User: What surface does this antibody Fv cover on its target, an RNA pyrophosphohydrolase from Bacillota?

Target: MYPNYRISVEIILLHEGKVLLTKRAPHCKVAPNVWNVPAGKIKYDEIPIQGMYREAKEEINLDVELLEELSVRNIKSKSGDEDIYRVVFTYLVKPKNDDISSLKLNDEHSEYAWITKEDLDNPKYETLHDDIRKILLTKVFK

Starting Fv: VH: QVQLQESGPGLVKPSQTLSLTCSFSGFSLETSGLAVGWIRQPSGKGLEWLAYIDYDGEKYYNPSLKSRLTISKDTSKNQVSLKITSVTAADTAVYFCARLRDAAFNYWGQGTLVTVSS VL: DIQMTQSTSSLSASVGDRVTITCRASQRVDDYLAWYQQKPGKAVKLLIYYVDVLKSGVPSRFSGSGSGTDYTLTISSLQQEDFATYFCQQSLDNTITFGQGTKLEIK

Co-folded model of the target and the binder:
């Protein structure tokens, strides 16, 4: 029996020494009002890096350049009595041509913020998951 | 700002139960990823972790002392309590409470001395 | 149970010196390694966590390094206020142990 995994990408967008966080909208079914990085599932016939570029355009309306593949991890979570397993690919990127003029959130996000390392101690961002905090602290804001 | 302060009895007789309270401000123990724990230091000695309790109410104990320790929280009062049963002179120490985040104790109280003496 | 060993209990140095303090784990701790500073009459301070991440407000002369079982705290140019006792700590698997401490004294 082969396991059934969901495959997701996470986008850590670095611009002028800061990282983009987005806040999930209040109407989201899962994790409303939680700070995160832009993220999404890949599609059939799509490898993770292709999904990363597409999700950047869909989530925040930006063209991006890959800087580094930061992490590949699995996550186990629960939905009711079911265990849900994911493989998550996390990419460090920058805006193409350093251009953020087109930055625009889709309707699944209510706001965004450009944060520094010190902002991770700000209570405003305390909903950011520990996995993302660790990646930012150990691999991005070194 | 984040502050933690310990309170305890100062003096406890052998075989009795030591009760400690940590009162904190500047954060809530309902925040995901946070925990509050206890560390002790006998005079002239190193640091020994005792227990911590997280935002979900999960409790973690030093395995060598687990049978004597009970940690609990009262989130409405911003307090965490520790009990140590059957104390001996070996339990004489300064007791610290501290906040755990990112796998480290990032804010500590000043400590309270507890002496176990007959 | 993971034991943390700081083989040097006391170290003498002068202001301006580069100082290294070492810590060895009895088994791998991955990146769950922190360093603390303790001065008499003062609260214990976190300096470094996740091996090499500097806590906000800690001077940049402090740094951490290491992997596997061997870890190092470095002070690049020792200042008068840095004379203190330093502890390493592991937190793998929701258990926590400290090294015995290294006291840094004025030479």
């Amino acid at each position: 029996m082969y396991p059934n995994y969901r495959i997701s990408v996470e986008i850590i967008l670095l611009h002028e020494g800061k990282v983009l966080l987005t806040k999930r909208a209040p109407h989201c079914k899962v994790a409303p009002n939680v700070w995160n990085v832009p993220a999404g599932k890949i599609k059939y016939d799509e490898i993770p890096i292709q999904g990363m570029y597409r999700e950047a355009k869909e989530e925040i309306n930006l063209d991006v350049e890959l800087l580094e593949e930061l992490s590949v991890r699995n996550i186990k979570s629960k939905s009711g009595d079911e265990d849900i397993y994911r493989v998550v690919f996390t990419y460090l990127v920058k805006p193409k041509n350093d251009d953020i003029s087109s930055l625009k959130l889709n309707d699944e996000h209510s706001e965004y913020a450009w944060i520094t390392k010190e902002d991770l101690d700000n209570p405003k961002y305390e909903t950011l998951h520990d996995d993302i905090r660790k990646i930012l602290l150990t691999k991005v804001f070194k | 700002q984040v502050q933690l302060q310990e309170s305890g009895p100062g003096l406890v007789k052998p075989s009795q139960t030591l009760s400690l309270t940590c009162s904190f401000s500047g954060f809530s123990l309902e925040t995901s990823g946070l925990a509050v724990g206890w560390i002790r230091q006998p005079s002239g000695k190193g640091l020994e972790w005792l227990a911590y309790i997280d935002y979900d109410g999960e409790k973690y104990y030093n395995p060598s002392l687990k049978s004597r320790l009970t940690i609990s929280k009262d989130t409405s009062k911003n307090q965490v309590s520790l009990k140590i049963t059957s104390v001996t002179a070996a339990d004489t120490a300064v007791y610290f409470c501290a906040r755990l985040r990112d796998a480290a104790f990032n804010y500590w109280g000043q400590g309270t001395l507890v002496t176990v003496s007959s | 149970d993971i034991q943390m060993t700081q083989s040097t209990s006391s170290l003498s140095a002068s202001v301006g010196d580069r100082v290294t303090i070492t810590c060895r784990a009895s088994q791998r701790v991955d990146d769950y390694l922190a360093w603390y500073q303790q001065k008499p009459g003062k609260a214990v301070k976190l300096l470094i966590y996740y091996v090499d991440v500097l806590k906000s407000g800690v001077p940049s002369r402090f740094s951490g390094s290491g992997s596997g079982t061997d870890y190092t705290l470095t002070i690049s140019s020792l200042q008068q206020e840095d004379f203190a006792t330093y502890f390493c700590q592991q937190s793998l698997d929701n258990t926590i142990t400290f090294g015995q401490g290294t006291k840094l004294e004025i030479k």

Model: It covers helices and loops near the target's C-terminus. Every structure and binding outcome here is a prediction, with nothing measured. Binder residues carry HC (heavy chain) or LC (light chain), unprefixed residues are the target's, and numbering is sequential along each chain.

HC Thr31 hydrogen-bonds to Glu126, while HC Arg101 and HC Asp102 form salt bridges with Asp130 and Arg133, respectively. LC Tyr49, LC Tyr50 and LC Val53 together cover Lys134, Leu137 and Thr138, flanked by polar contacts to Lys117, Asp121 and Lys134.

User: What happens with HC T31V, HC E58K, HC D102E and LC L92K?

Model: This variant is a better predicted binder and becomes the incumbent, the design that later substitutions build on. HC Val31 loses threonine's hydrogen bond but still rests against Glu126. The longer HC Glu102 lies against Asp130 and Arg133, giving up the salt bridge. Neither new lysine holds a target contact. The contacts don't explain the gain, and no single substitution can be credited.

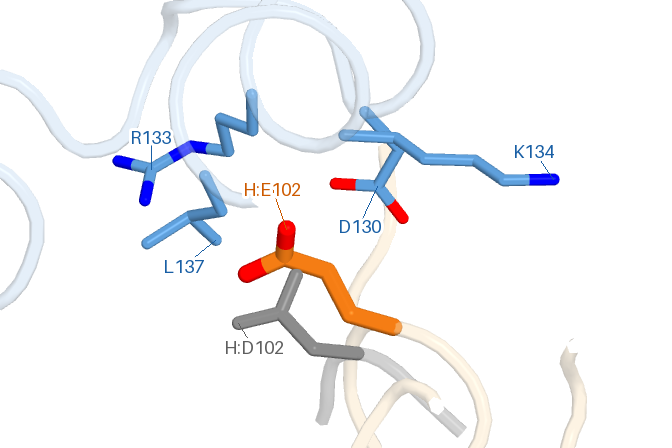
HC D102E near Asp130, Arg133, Lys134 and Leu137, with the old side chain gray, the new one orange and target residues blue. Each close-up shows one of several predicted models, with close polar atoms joined by dashes; a bond that most other predictions lack is treated as absent in the text.

User: And HC V31E, HC R101N, LC Y50A and LC S56N?

Model: They are predicted to diminish binding sharply, and the variant cannot be placed reliably. In the incumbent, HC Arg101 pairs with Asp130 and hydrogen-bonds to the backbone of Glu126 and Leu128, which asparagine is probably too short to do. The variant also removes the ring of LC Tyr50, puts an acid beside Glu126 and changes Asp121's hydrogen-bond partner, so several causes are possible.

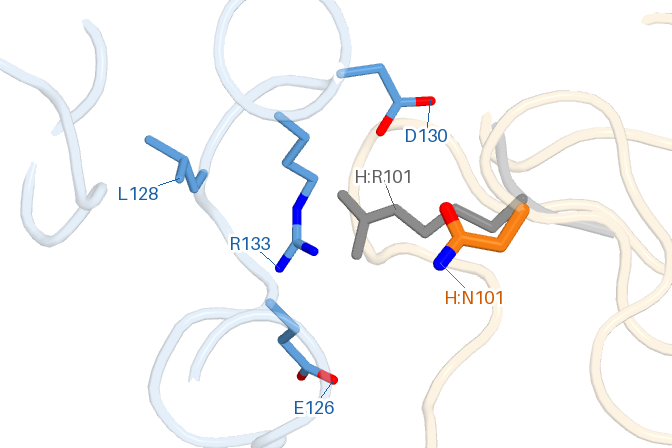
HC R101N laid onto the incumbent's pose, with Glu126, Leu128, Asp130 and Arg133.

User: What about HC L34M alone?

Model: It is predicted to boost binding and is carried forward. Leucine at this CDR-H1 position has no lasting target contact, whereas methionine reaches Glu126. Its longer, flexible side chain probably fits against the glutamate's nonpolar stem.

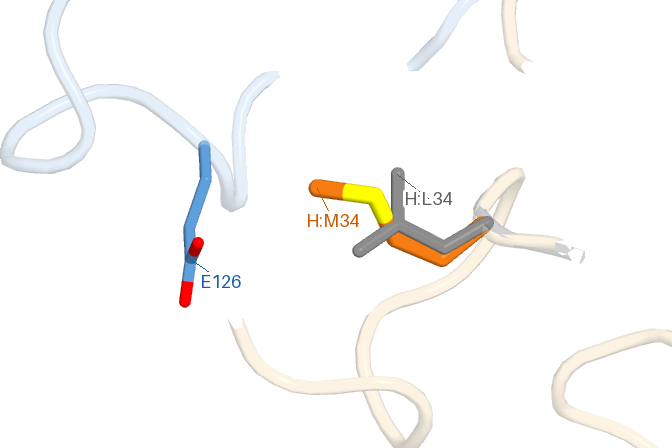
HC L34M beside Glu126.

User: How does LC I96V fare?

Model: Predicted binding is about the same, so the incumbent stays. Neither side chain at this CDR-L3 position engages the target, which may be why losing a methyl group matters little.

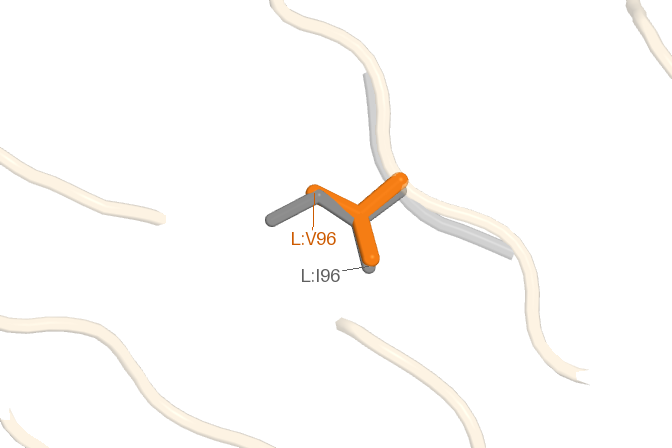
LC I96V, with no target residue near enough to draw.

User: And LC V51A?

Model: It leaves predicted binding essentially unchanged and is not kept. Although its CDR-L2 neighbour LC Tyr50 meets the target, neither valine nor alanine here does so consistently.

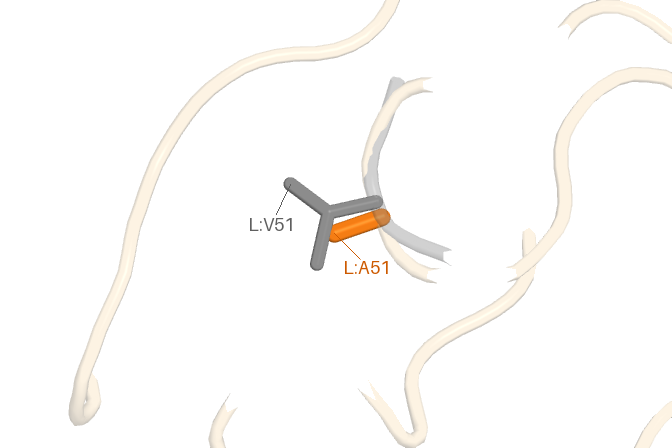
LC V51A, with no target residue in drawing range.

User: What does LC Y49L do?

Model: The variant is a comparable predicted binder, and the incumbent keeps tyrosine. This framework position loses its contact with Leu137, while LC Ser56 gains one with Glu118. Either the changes offset each other or the tyrosine's contact contributes little.

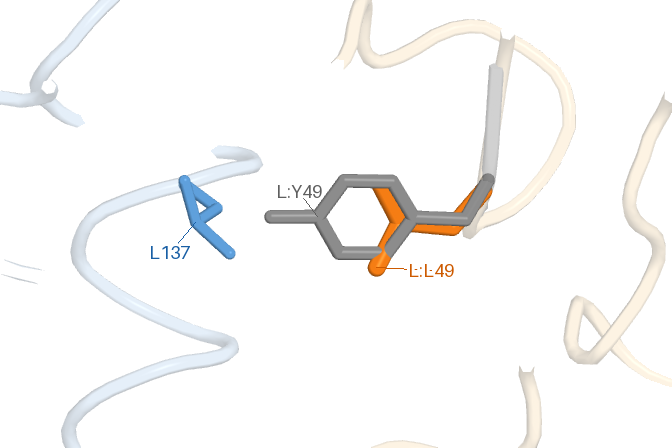
LC Y49L beside Leu137.

User: And LC D52Q?

Model: Predicted binding holds level, so aspartate stays. It has no regular partner in this incumbent, and glutamine only grazes Thr138. LC Tyr50 also picks up contact with Leu137, without evident benefit.

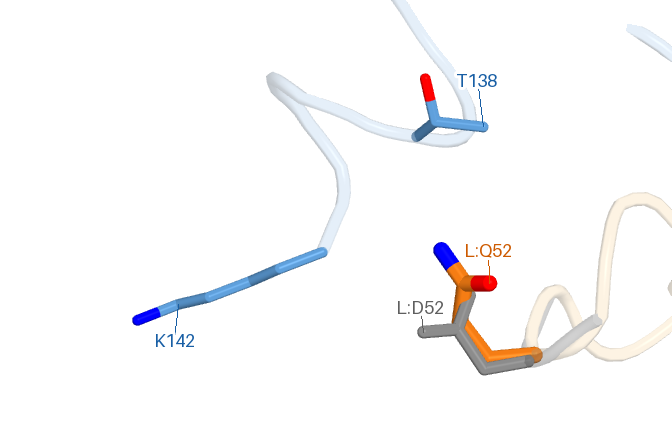
LC D52Q near Thr138 and Lys142.

User: What comes of HC S28Q, HC S32G, HC G33H and HC R101A?

Model: The result is a far poorer predicted binder, with no dependable bound arrangement. Alanine can supply neither the salt bridge nor the hydrogen bonds of HC Arg101. The replaced CDR-H1 residues only brush Glu126, His129 and Asp130, though histidine in place of glycine could crowd the site. Losing arginine is a likely cause, but it is not isolated here.

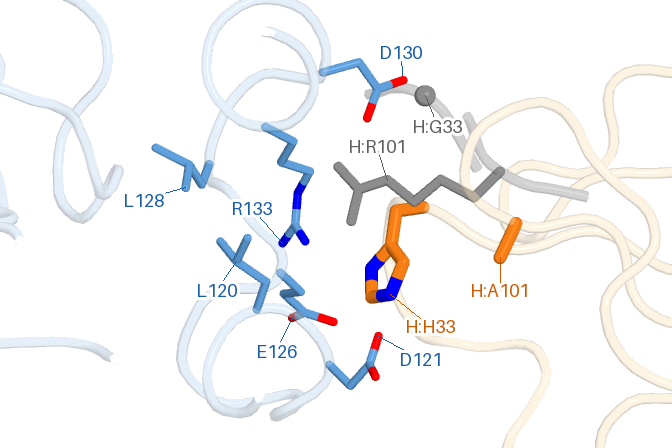
HC R101A and HC G33H with target residues including Glu126, Leu128, Asp130 and Arg133.

User: How about HC S28N, HC D54N, HC L100F and LC L33F?

Model: Together they are predicted to boost binding, and all four enter the incumbent. HC Asn28 skims Glu126 as serine does, and the other positions have no persistent target contact before or after. The phenylalanines might support the binding loops from within, but the contacts leave the gain unexplained.

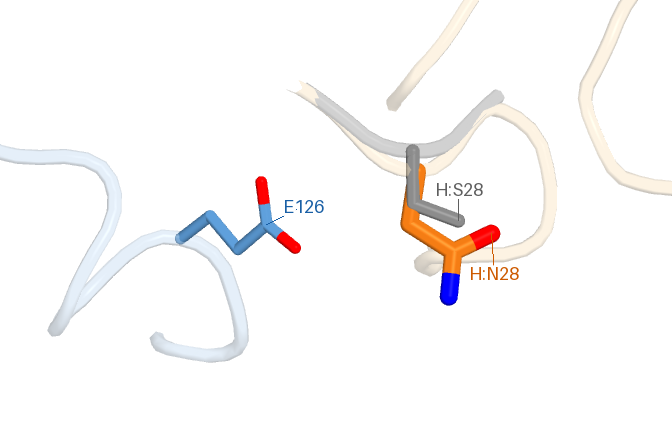
HC S28N beside Glu126.

User: And HC G33K, HC E102K, LC Y49M and LC K55N?

Model: This set is predicted to diminish binding greatly, and its placement is uncertain. HC Glu102 lies against Arg133, so lysine there may be repelled despite the nearby Asp130. Lysine may also be too bulky to replace HC Gly33. The LC substitutions alter a contact with Leu137 and a faint one with Asp121, and their share cannot be separated.

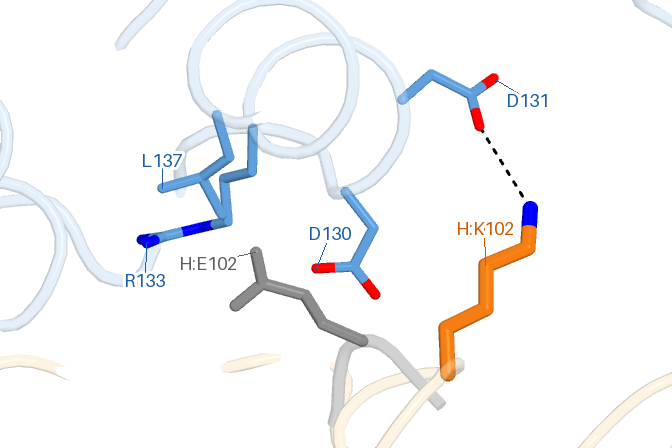
HC E102K near Asp130, Asp131, Arg133 and Leu137.

User: What about HC G26K, HC F27K, LC Y50M and LC D52W?

Model: That variant is a much poorer predicted binder, without a trustworthy pose. In the current incumbent, LC Tyr50 rests on Lys134 and Thr138, and LC Asp52 now forms a salt bridge with Lys142. Removing both the ring and the charge plausibly loosens CDR-L2. The new lysines, at the fringe near Pro123 and Glu126, may also disturb CDR-H1.

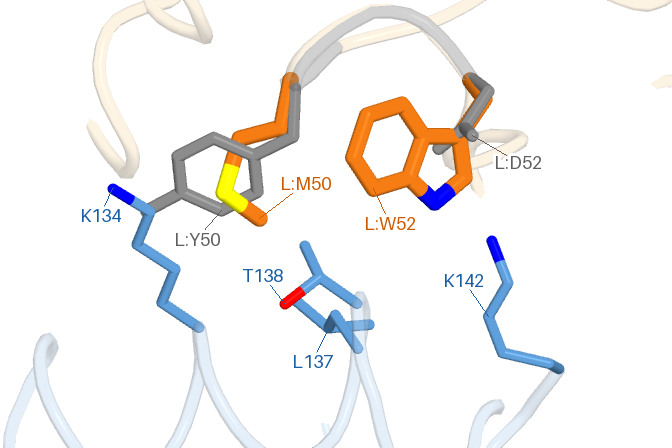
LC Y50M and LC D52W laid onto the incumbent's pose, with Lys134, Leu137, Thr138 and Lys142.

User: How do HC M34V, HC A35S, HC E102D and LC F33L compare?

Model: They make a poorer predicted binder, so the incumbent stands. The shorter HC Val34 loses Glu126, consistent with methionine's reach being useful. HC Asp102 regains the salt bridge to Arg133, but HC Arg101 no longer sits snugly against Asp130. The other two positions stay out of regular contact. An added salt bridge evidently does not guarantee a net gain.

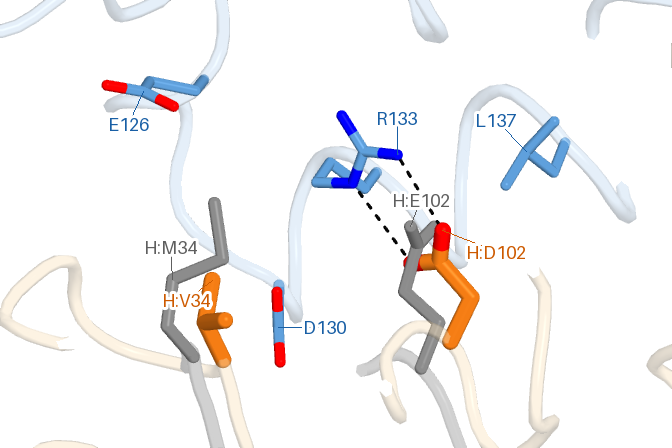
HC E102D and HC M34V with Glu126, Asp130, Arg133 and Leu137.

User: And HC F27N, HC V31R, LC Y32I and LC Y49W?

Model: These are predicted to diminish binding heavily, although contacts at the four positions hardly change. HC Arg31 meets Glu126 and Thr127 as valine does, forming no salt bridge, and LC Trp49 still covers Leu137. Elsewhere, HC Arg101 loses its close fit against Asp130, while other residues gain contacts with Asp130, Thr138 and Glu118. These shifts don't readily explain so large a drop.

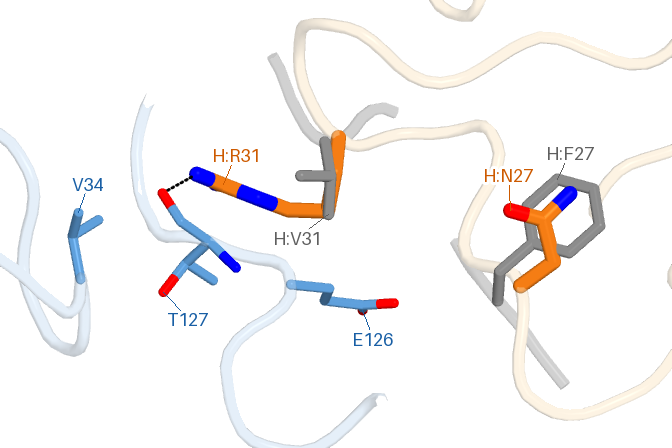
HC V31R and HC F27N with the target's Val34, Glu126 and Thr127.

User: What does HC R101D do by itself?

Model: It yields a far poorer predicted binder that settles into no reliable pose. Arginine at this CDR-H3 position donates hydrogen bonds to the backbone of Glu126 and Leu128, pairs with Asp130 and lies along Arg133. Aspartate cannot donate those bonds and probably repels Asp130. Here the loss belongs to one substitution.

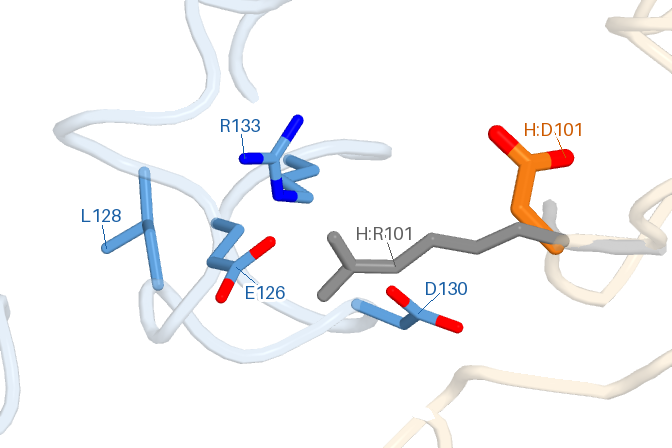
HC R101D laid onto the incumbent's pose, with Glu126, Leu128, Asp130 and Arg133.

User: And HC F27Y, HC R101I, LC L54R and LC S56R?

Model: The combination is predicted to diminish binding severely, leaving the complex ill defined. Isoleucine offers none of the polar bonds of HC Arg101. The new arginines may upset the hydrogen bonds from LC Leu54's backbone to Lys117 and from LC Ser56 to Asp121. HC Phe27 has only a marginal contact with Glu126 to lose.

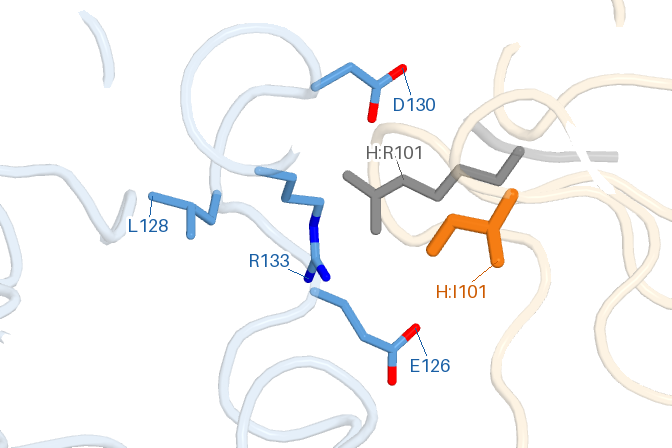
HC R101I with Glu126, Leu128, Asp130 and Arg133.

User: What about HC S32P, HC K59T, LC D30G and LC N94H?

Model: Predicted binding is much the same, and none is adopted. Proline gives up serine's glancing contact with His129, and the other positions lack a regular target partner either way, which probably explains the tolerance.

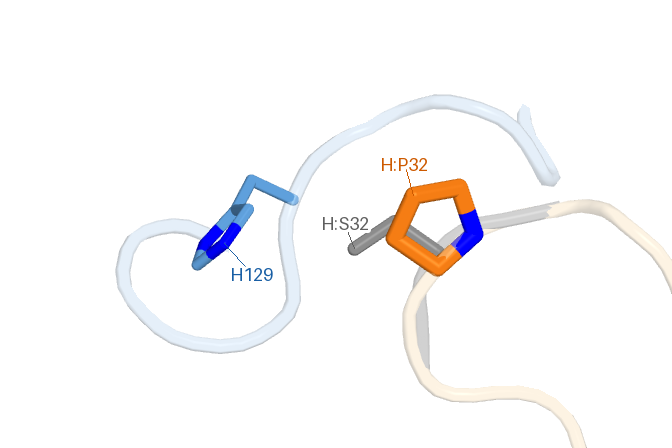
HC S32P near His129.

User: And HC F27L, HC Y107F, LC Y50W and LC S56K?

Model: This variant is a much poorer predicted binder. LC Trp50 adds Arg133 and Leu137 to tyrosine's contacts, but LC Lys56 loses the hydrogen bond to Asp121, and the HC substitutions drop faint contacts with Glu126 and Asp121. HC Met34 also parts from Glu126, and LC Leu54 from Lys117. The larger side chains may push the binder out of register, though no one substitution is isolated.

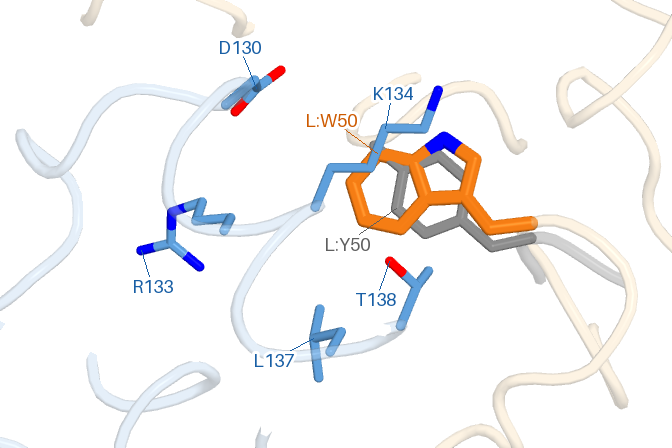
LC Y50W with Asp130, Arg133, Lys134, Leu137 and Thr138.

User: Which design comes out best?

Model: The incumbent, a far better predicted binder than the start, with a confidently modelled interface. It carries HC S28N, HC T31V, HC L34M, HC D54N, HC E58K, HC L100F, HC D102E, LC L33F and LC L92K.

Final Fv: VH: QVQLQESGPGLVKPSQTLSLTCSFSGFNLEVSGMAVGWIRQPSGKGLEWLAYINYDGKKYYNPSLKSRLTISKDTSKNQVSLKITSVTAADTAVYFCARFREAAFNYWGQGTLVTVSS VL: DIQMTQSTSSLSASVGDRVTITCRASQRVDDYFAWYQQKPGKAVKLLIYYVDVLKSGVPSRFSGSGSGTDYTLTISSLQQEDFATYFCQQSKDNTITFGQGTKLEIK

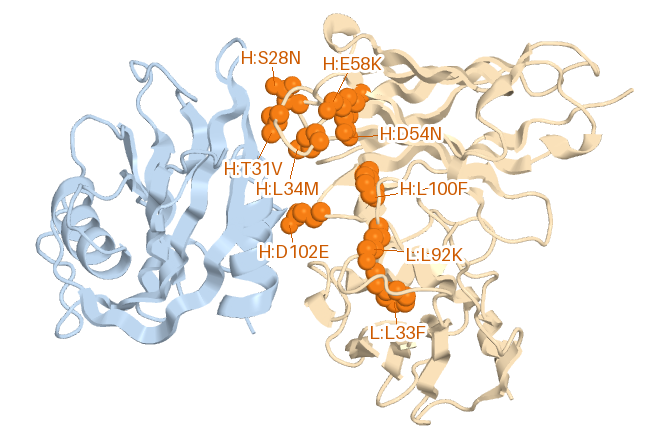
The whole final complex, with the target pale blue, the binder pale orange and side chains that differ from the start as orange spheres.

User: So what does this target want from a binder?

Model: The predictions favor HC Arg101, a long, positive hydrogen-bond donor that reaches Asp130 and the backbone of Glu126 and Leu128. Every variant replacing it is a far poorer predicted binder, though only aspartate is tested alone. They also favor flexible, nonpolar HC Met34 against Glu126, the one gain traced to a single substitution.

With less certainty, since the evidence comes from grouped substitutions, they favor compact HC Val31 at Glu126 and Thr127, acidic HC Glu102 beside Arg133, aromatic LC Tyr50 over Lys134 and Thr138, and small, polar LC Ser56 at Asp121, with LC Leu54's backbone bonded to Lys117. LC Asp52 pairs with Lys142 and LC Tyr49 covers Leu137, although an earlier incumbent tolerates glutamine and leucine there, respectively.

The predictions argue against an acid in place of HC Arg101 and, more tentatively, against lysine for HC Glu102, bulk at HC Gly33, or replacing HC Phe27, LC Tyr50 or LC Ser56. Extra contact from a larger side chain does not by itself make a better predicted binder.